The target is a DUF1569 domain-containing protein.

Target sequence: MQIDKLINAINNVKKDTKPKWGRMNSSQMLWHCNKFVIFYLNEKNYSPNYMTYIFGSLHLFFLRYILRWNYDKYPKNTPTFKFFNAERSSNLIFEDEQKKLIEVLEKVNDYKEKYLINTFHGKVDNWTLKEVVSGHTAFHLNQFGVY

Starting minibinder sequence: MSKKEAKKELKRIMGAVALIEVLLKFLIIFYKSGKFDKELSEMFFQIHFSYAKALLEEVKKELKEAKDKDDKKTYKKGIKILKKLIKEAEKANQ

Computed backbone of the complex, before any changes:
Amino acid sequence: MQIDKLINAINNVKKDTKPKWGRMNSSQMLWHCNKFVIFYLNEKNYSPNYMTYIFGSLHLFFLRYILRWNYDKYPKNTPTFKFFNAERSSNLIFEDEQKKLIEVLEKVNDYKEKYLINTFHGKVDNWTLKEVVSGHTAFHLNQFGVY
Amino acid sequence: MSKKEAKKELKRIMGAVALIEVLLKFLIIFYKSGKFDKELSEMFFQIHFSYAKALLEEVKKELKEAKDKDDKKTYKKGIKILKKLIKEAEKANQ
């Protein structure tokens, strides 16, 4: 249900939509959101290390109990976005990035497994997967004034 | 906001201050040591550095809005902690 609202908002993003803050254009934002979801799903089953279980779980605790999943409270201009942005400086096709993000969000929405393991937060349940992904995507759609 | 709600919010925020102080201090050590996965260390450091900066702004806002003298004192302590922590993190970020 929440992910369906995000998909609707993604369809309202235009190639020339300007962000309220930050340096990404709309195509870069769509690409960034897609890369985050792919990273979080960890379908290649990369193994987390002990830093993931210590610092990832504490970050997840911060999201759950301190921020209470309120994406309006997420830090703006986090260098994490820059970490991904430097590797995608090639030409992006807006319509392709829009389609890719919608498809991967539908995959998350339809995710059936009880748990997954990723290199960011470690072992997460299905509800947490959906909340983290939807919160991150909602943050960036709000950044672009469409959510 | 009721007095009860304001006290609950104070506890939540000051708990976050205490947590981020411990967490970021360990991340600075881990990041500077060079012995751990560089990308992961940097990612967690940058995330929590950003959270510390965001939390400082939230505590400043709460101080402005607080009505209770003791709550104001507590928020001022939190600001001191976060400012010192952010300075340490800025040095490590070079």

Every structure and every change in binding described here is a computed prediction, not a measurement.

## Variant 1: Phe44 to Tyr

Phe44, in the binder's second helix, lies against target Thr52, Phe55, Gly56 and Phe120. What does mutating it to Tyr do?

Result: The mutation is predicted to be neutral, and the starting design remains the running best. Tyr44 keeps those contacts, reaches target Met51 and hydrogen-bonds to the Phe120 backbone. The new bond may only repay the cost of taking the hydroxyl out of water.

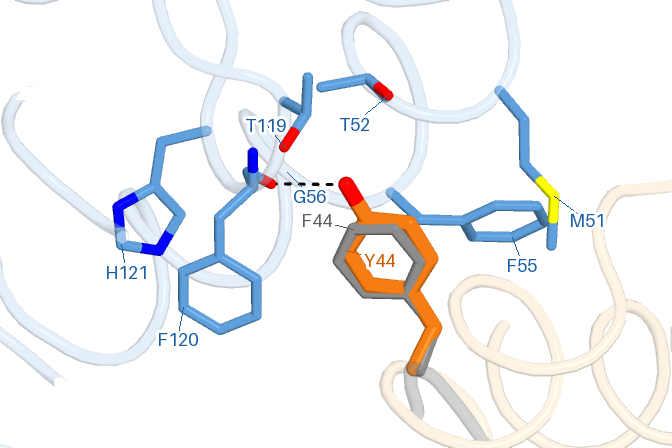
Phe44 to Tyr, with the old side chain gray, the new one orange and target residues, including Phe55 and Phe120, blue. These views use one predicted model apiece and draw its polar contacts as dashes; the text counts only contacts that most of the models share.

## Variant 2: Ala16 to Gly

Ala16, in the binder's first helix, rests on target Ile66. What happens without its methyl group?

Result: Predicted affinity is higher, and this becomes the running best. Gly16 only grazes target Phe62 and Ile66, but binder Glu9 gains a salt bridge to target Arg68, which binder Arg12 also meets. Binder Leu40 reaches target Asn49, while Tyr51 loses its hydrogen bond to target His59. Removing the methyl may let the helix settle closer.

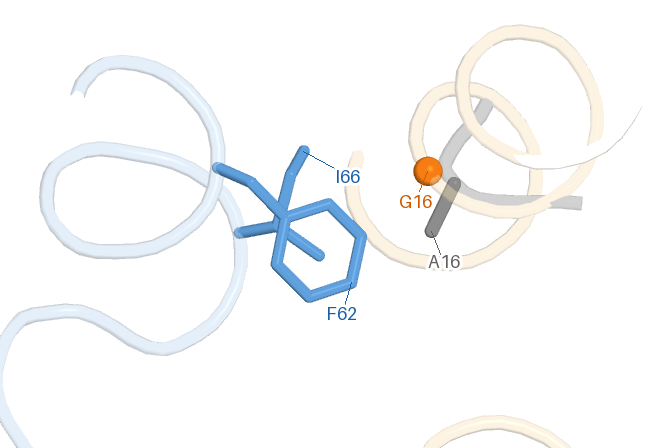
Ala16 to Gly, beside target Phe62 and Ile66.

## Variant 3: Phe44 to Leu

Binder Phe44 now touches target Met51, Thr52, Phe55, Gly56 and Phe120. How does Leu compare?

Result: This variant is expected to be a much weaker binder. Leu44 loses Thr52 and Gly56, and binder Leu40 leaves target Asn49. Since Tyr is tolerated, the site probably needs a flat aromatic ring to fill it.

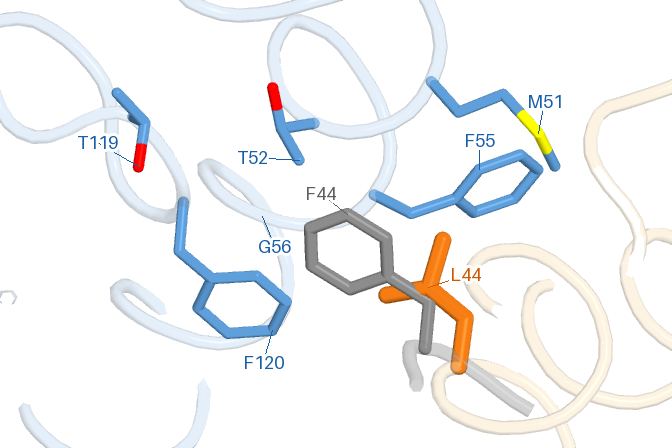
Phe44 to Leu, among target Thr52, Phe55, Gly56 and Phe120.

## Variant 4: Positions 39, 46 and 50

In the binder's second helix, Glu39 has no lasting target contact, Gln46 brushes target Pro79, and Ser50 sits against target Pro75. What follows from Glu39 to Arg, Gln46 to Ile and Ser50 to Asn?

Result: The variant scores below the running best. Arg39 finds no partner, Ile46 skims target Pro79 to Phe81, Asn50 adds target Thr78, and binder Met43 gains target Phe39. These contacts do not explain the decline, and no single mutation can be blamed.

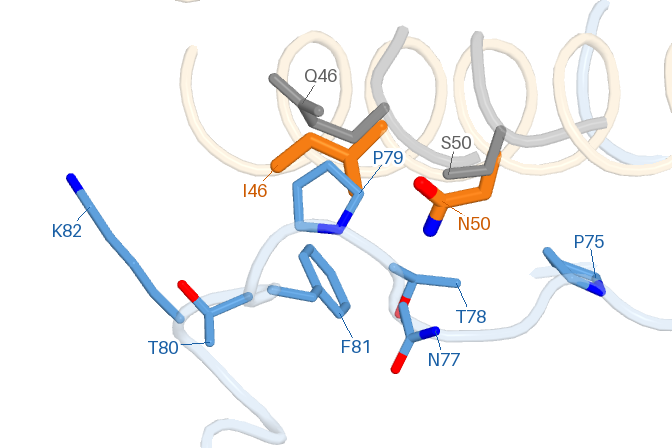
Ser50 to Asn and Gln46 to Ile, along the target loop from Pro75 to Lys82.

## Variant 5: His48 to Val

His48, in the binder's second helix, leans on target Phe55. What is the effect of a hydrophobic Val here?

Result: It is predicted to impair binding severely. Val48 makes no consistent contact with the target. It is probably too short to reach Phe55, and its branching near the backbone suits a helix poorly.

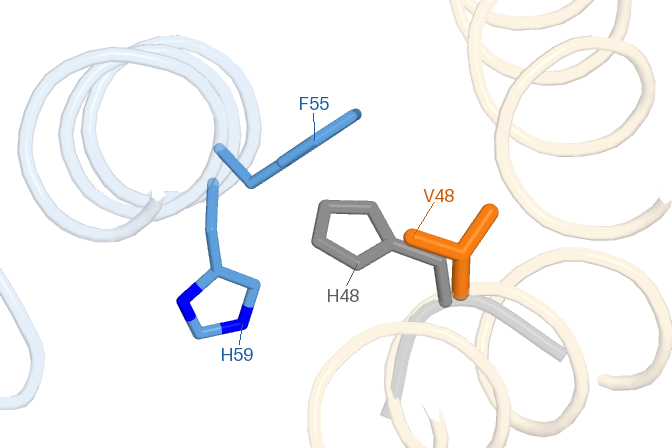
His48 to Val, near target Phe55 and His59.

## Variant 6: Positions 36, 47 and 51

Binder loop residue Phe36 touches target Tyr50. In the second helix, Ile47 meets target His59 and Phe120, and Tyr51 meets target His59, Phe62, Leu63, Leu67 and Pro75. How do Phe36 to Glu, Ile47 to Thr and Tyr51 to Pro fare together?

Result: Predicted affinity is far lower, and the binder cannot be placed on the target with confidence. All three mutations remove hydrophobic surface and Pro may break the helix, but their effects cannot be separated.

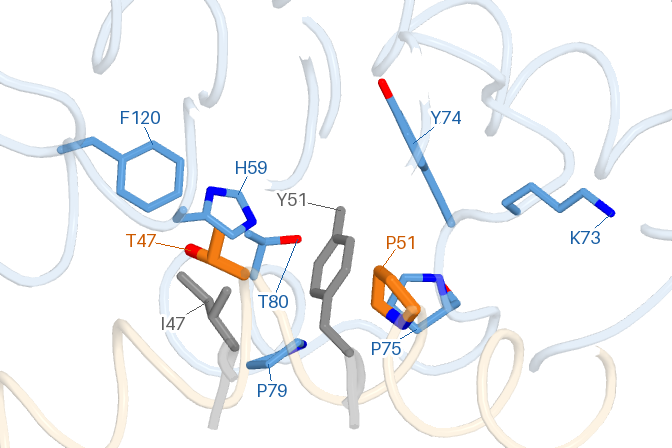
Tyr51 to Pro and Ile47 to Thr, laid onto the earlier design's pose near target His59, Pro75 and Phe120.

## Variant 7: Positions 19, 44 and 54

Binder Leu19, in the first helix, contacts target Phe61, Phe44 fills its site by target Phe55, and Ala54 rests on target Pro75. What comes of Leu19 to Ile, Phe44 to Tyr and Ala54 to Asp?

Result: The set is predicted to be deleterious. Ile19 adds target Phe62, and Tyr44 bonds to the target Phe120 backbone but loses Met51 and Thr52. Asp54 leaves Pro75 and only grazes target Lys73. Tyr44 alone is neutral in an earlier design, so suspicion falls on the other two.

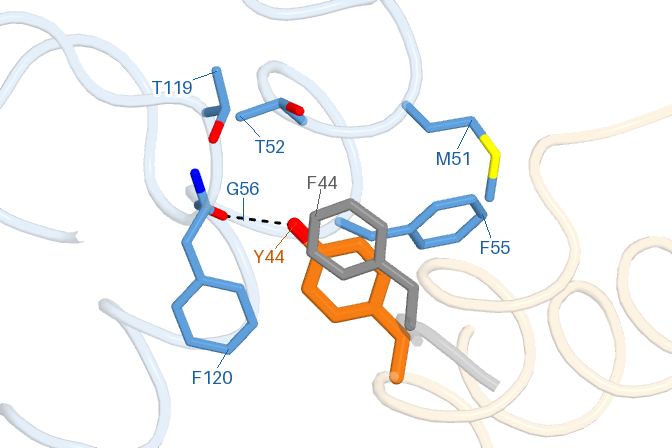
Phe44 to Tyr, among target Phe55, Gly56 and Phe120.

## Variant 8: Positions 19, 36 and 43

Binder Leu19, Phe36 and Met43 touch target Phe61, Tyr50 and Phe120, respectively. What happens with the smaller side chains of Leu19 to Ala, Phe36 to Leu and Met43 to Ala?

Result: The variant scores far below the running best. Ala19 hardly reaches Phe61, Leu36 moves to target Met51, and Ala43 meets target Phe81 instead of Phe120. Reduced packing against the original aromatic partners is the likely shared cost.

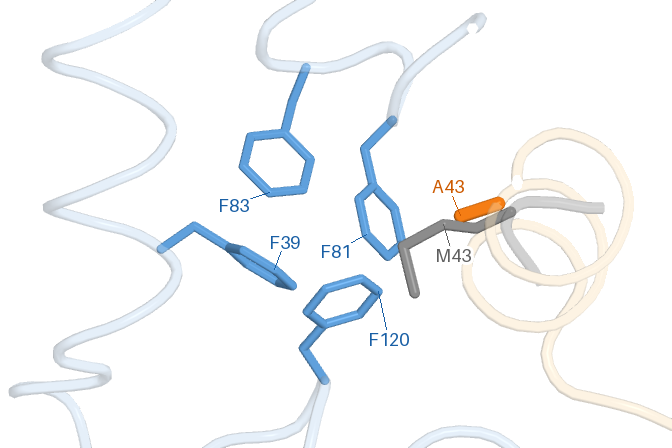
Met43 to Ala, near target Phe39, Phe81, Phe83 and Phe120.

## Variant 9: Leu40 to Phe

Leu40, early in the binder's second helix, touches target Asn49. How does a larger, aromatic residue do here?

Result: This is expected to be a much stronger binder and becomes the running best. Phe40 keeps Asn49 and adds target Met51 and Thr119, while binder His48 gains a hydrogen bond to the target Phe55 backbone. The ring appears to span a gap that Leu leaves open.

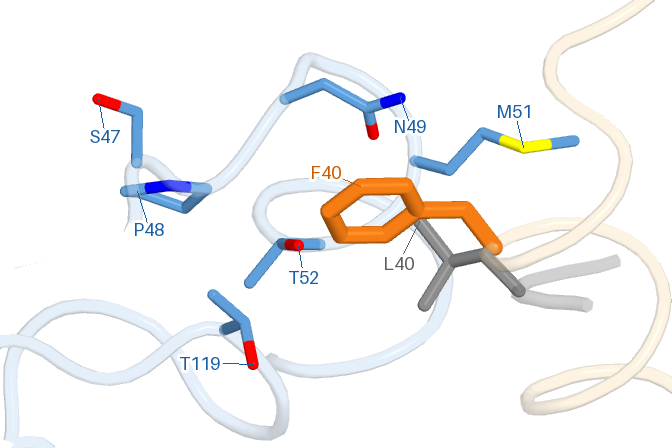
Leu40 to Phe, beside target Asn49, Met51 and Thr119.

## Variant 10: Positions 23, 37 and 43

Leu23, in the binder's first helix, lies on target Phe55 and Leu58. Loop residue Asp37 skims target Asn49 and Met51, and Met43 meets target Phe83 and Phe120. What do Leu23 to Lys, Asp37 to Asn and Met43 to Val do?

Result: They are predicted to impair binding greatly. Lys23 keeps only Leu58, Asn37 has no stable partner, and Val43 shifts to target Thr80 and Phe81. Binder His48 loses its hydrogen bond. A charge beside hydrophobic residues and a shorter reach at position 43 could both contribute.

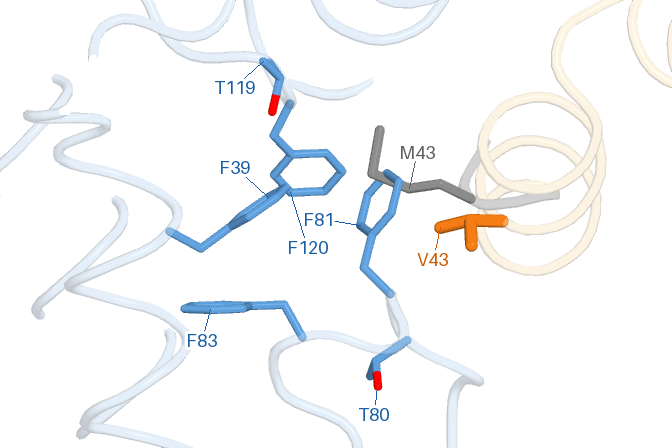
Met43 to Val, near target Thr80, Phe81, Phe83 and Phe120.

## Variant 11: Ile20 to Leu

Ile20, in the binder's first helix, has no persistent target contact. Does its isomer Leu make a difference?

Result: Predicted affinity is much lower. Leu20 reaches target Phe62, but binder His48 loses its bond to the target Phe55 backbone. In these surroundings, the new contact may come at the price of nudging the helices out of place.

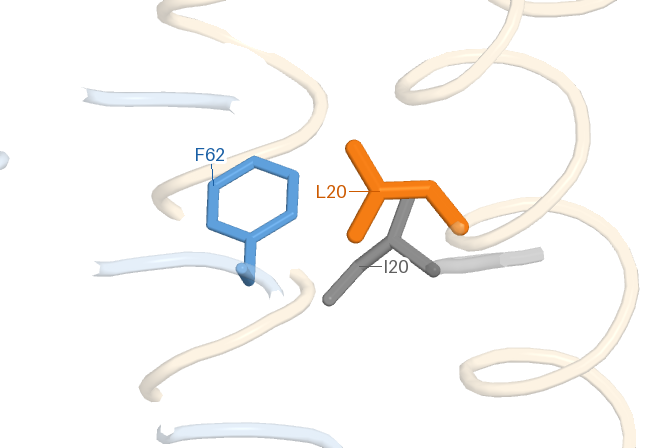
Ile20 to Leu, beside target Phe62.

## Variant 12: Positions 19, 40 and 93

Binder Leu19 touches target Phe61, and Phe40 touches target Asn49, Met51 and Thr119. Asn93, in the third helix, brushes target Lys82. What follows from Leu19 to Gly, Phe40 to Leu and Asn93 to Glu?

Result: The combination is predicted to be strongly deleterious, and the binder shifts on the target. Gly19 leaves Phe61, Leu40 meets target Met51 and Phe55, and Glu93 holds no contact. Binder Glu9 and Arg12 lose their links to target Arg68 and Ile66, respectively. Giving up Phe40 probably accounts for part of the drop.

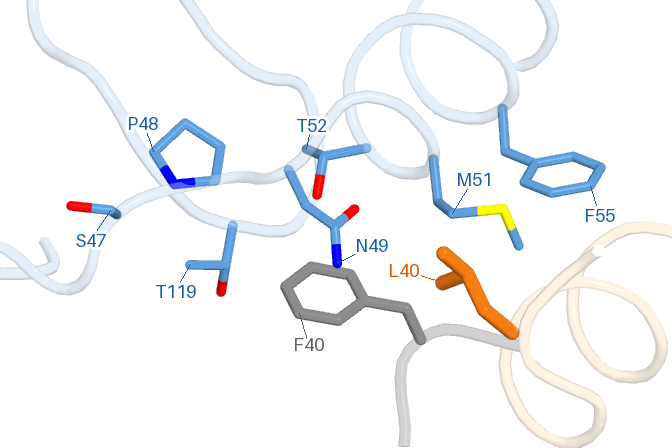
Phe40 to Leu, near target Asn49, Met51, Phe55 and Thr119.

## Variant 13: Ser50 to Val

Binder Ser50 now sits against Pro75 and Pro79 in a target loop. How does Val fare there?

Result: It scores far below the running best. Val50 keeps both prolines and adds target Thr78, but binder His48 loses its hydrogen bond and binder Leu55 leaves target Phe62. The extra bulk may lever the second helix away.

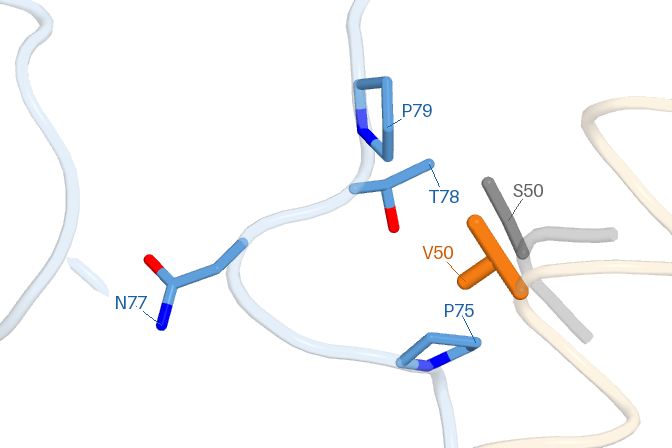
Ser50 to Val, against target Pro75, Thr78 and Pro79.

## Variant 14: Gly16 to Trp

Binder Gly16 makes only glancing contact with target Phe62 and Ile66. What happens when Trp faces these hydrophobic residues?

Result: A far weaker binder is expected, and no reliable bound arrangement emerges. With Gly also favored over Ala, there is probably little room for a side chain here.

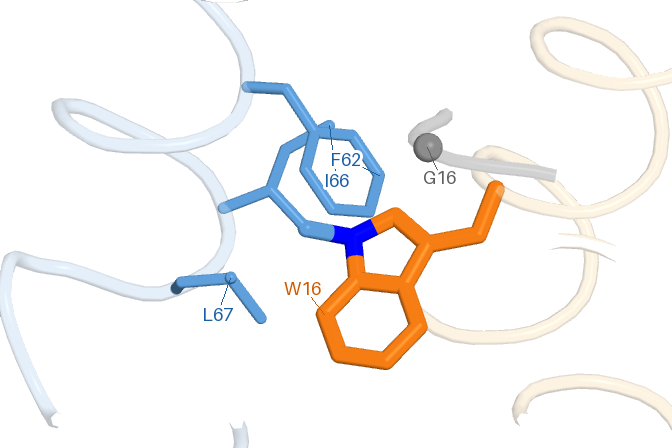
Gly16 to Trp, near target Phe62, Ile66 and Leu67.

## Variant 15: Leu27 to Tyr

Leu27, in the binder's first helix, presses on target Phe55. What does an aromatic replacement do?

Result: The mutation is predicted to be highly deleterious. Tyr27 still meets Phe55, but binder Phe40 loses target Thr119, and binder Ser41 and Phe44 lose target Met51. Despite some new contacts elsewhere, the larger ring seems to unsettle the second helix.

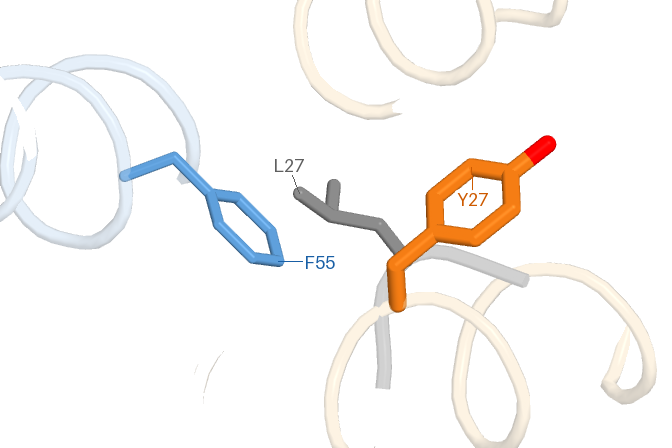
Leu27 to Tyr, beside target Phe55.

## Variant 16: Positions 19, 36 and 51

Binder Leu19 meets target Phe61, Phe36 grazes target Tyr50, and Tyr51 nestles among target His59, Phe62, Leu63, Leu67, Tyr74 and Pro75. What comes of Leu19 to Ile, Phe36 to Glu and Tyr51 to Leu?

Result: Predicted affinity is lower. Ile19 moves to Phe62, Glu36 hydrogen-bonds to Tyr50, and Leu51 retains only His59 and Phe62. Binder Phe26 also leaves target Phe55. The partly emptied site around position 51 is a plausible cause, though it is not isolated.

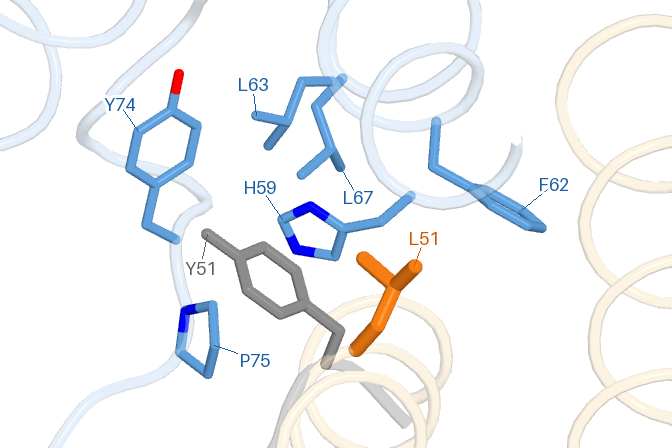
Tyr51 to Leu, among target His59, Phe62, Leu67 and Pro75.

## Variant 17: Ser50 to Gly

Binder Ser50 contacts target Pro75 and Pro79. What happens if its side chain is removed?

Result: This is predicted to impair binding sharply. Gly50 only skims target Pro75 and Thr78, and, as with Val, binder His48 loses its hydrogen bond and Leu55 leaves target Phe62. Ser may be about the right size to seat the helix against this loop.

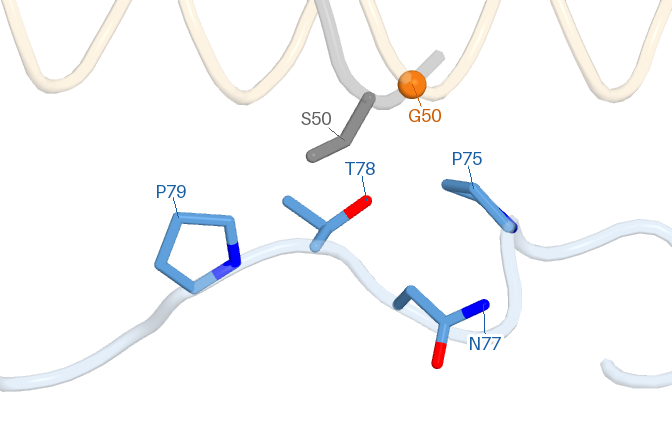
Ser50 to Gly, beside target Pro75, Thr78 and Pro79.

## Variant 18: Positions 9, 20 and 23

In the binder's first helix, Glu9 forms a salt bridge with target Arg68, Ile20 has no regular partner, and Leu23 lies on target Phe55 and Leu58. How do Glu9 to Tyr, Ile20 to Leu and Leu23 to Ala fare together?

Result: They are predicted to improve binding, giving a new running best. Tyr9 gives up the salt bridge and brushes target Lys73, while Ala23 only grazes Phe55 and Leu58. Leu20 meets target Phe62, and binder Gln46 gains target Phe81. Leu20 alone scores poorly, so context matters. Ala23, one turn away, may make room for it, though no variant separates this from the effect of Tyr9.

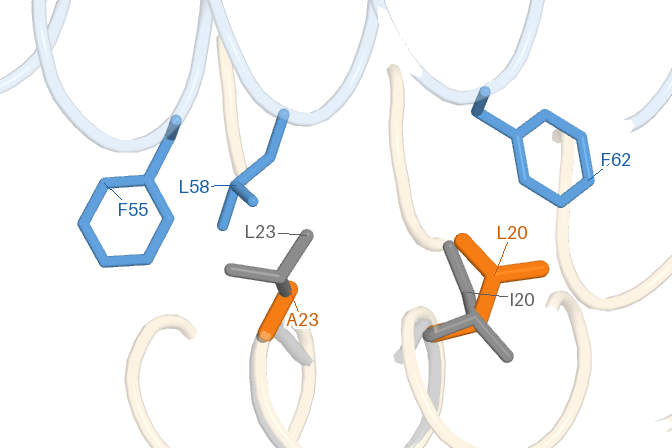
Leu23 to Ala and Ile20 to Leu, facing target Phe55, Leu58 and Phe62.

## What the predictions favor

The best design overall carries Glu9 to Tyr, Ala16 to Gly, Ile20 to Leu, Leu23 to Ala and Leu40 to Phe. Its interface is modelled with confidence, and its predicted affinity is far higher than that of the start.

Final sequence: MSKKEAKKYLKRIMGGVALLEVALKFLIIFYKSGKFDKEFSEMFFQIHFSYAKALLEEVKKELKEAKDKDDKKTYKKGIKILKKLIKEAEKANQ

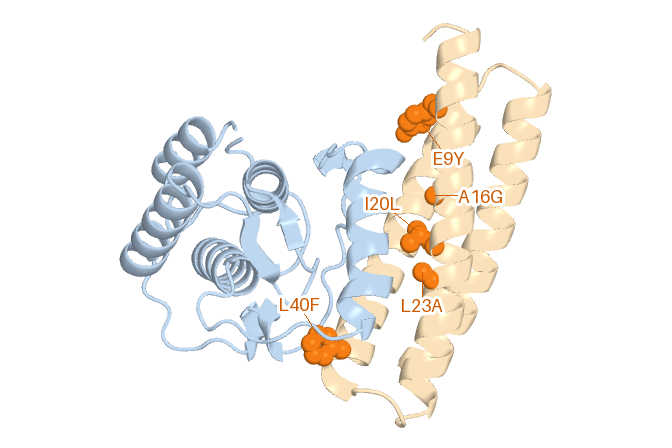
The final complex, with the target pale blue, the binder pale orange and side chains that differ from the start as orange spheres.

The predictions favor a largely hydrophobic face built from two helices. On the binder's second helix, they favor aromatic rings at position 40, against target Asn49, Met51 and Thr119, and at position 44, between target Phe55 and Phe120. His48 suits the target Phe55 backbone, and a small Ser50 suits the loop at target Pro75. Binder Met43, Ile47 and Tyr51 also appear to carry the interface, as does Leu19 on the first helix, though the evidence for these comes from combined mutations.

On the first helix, the predictions favor Gly at 16 and Leu at 27, with Leu at 20 favored only alongside Ala23 and Tyr9. They disfavor added bulk at 16 or 27, Leu in place of the rings at 40 or 44, Val at 48, and either Val or Gly at 50. An extra contact tends not to raise predicted affinity when it disturbs those of the second helix.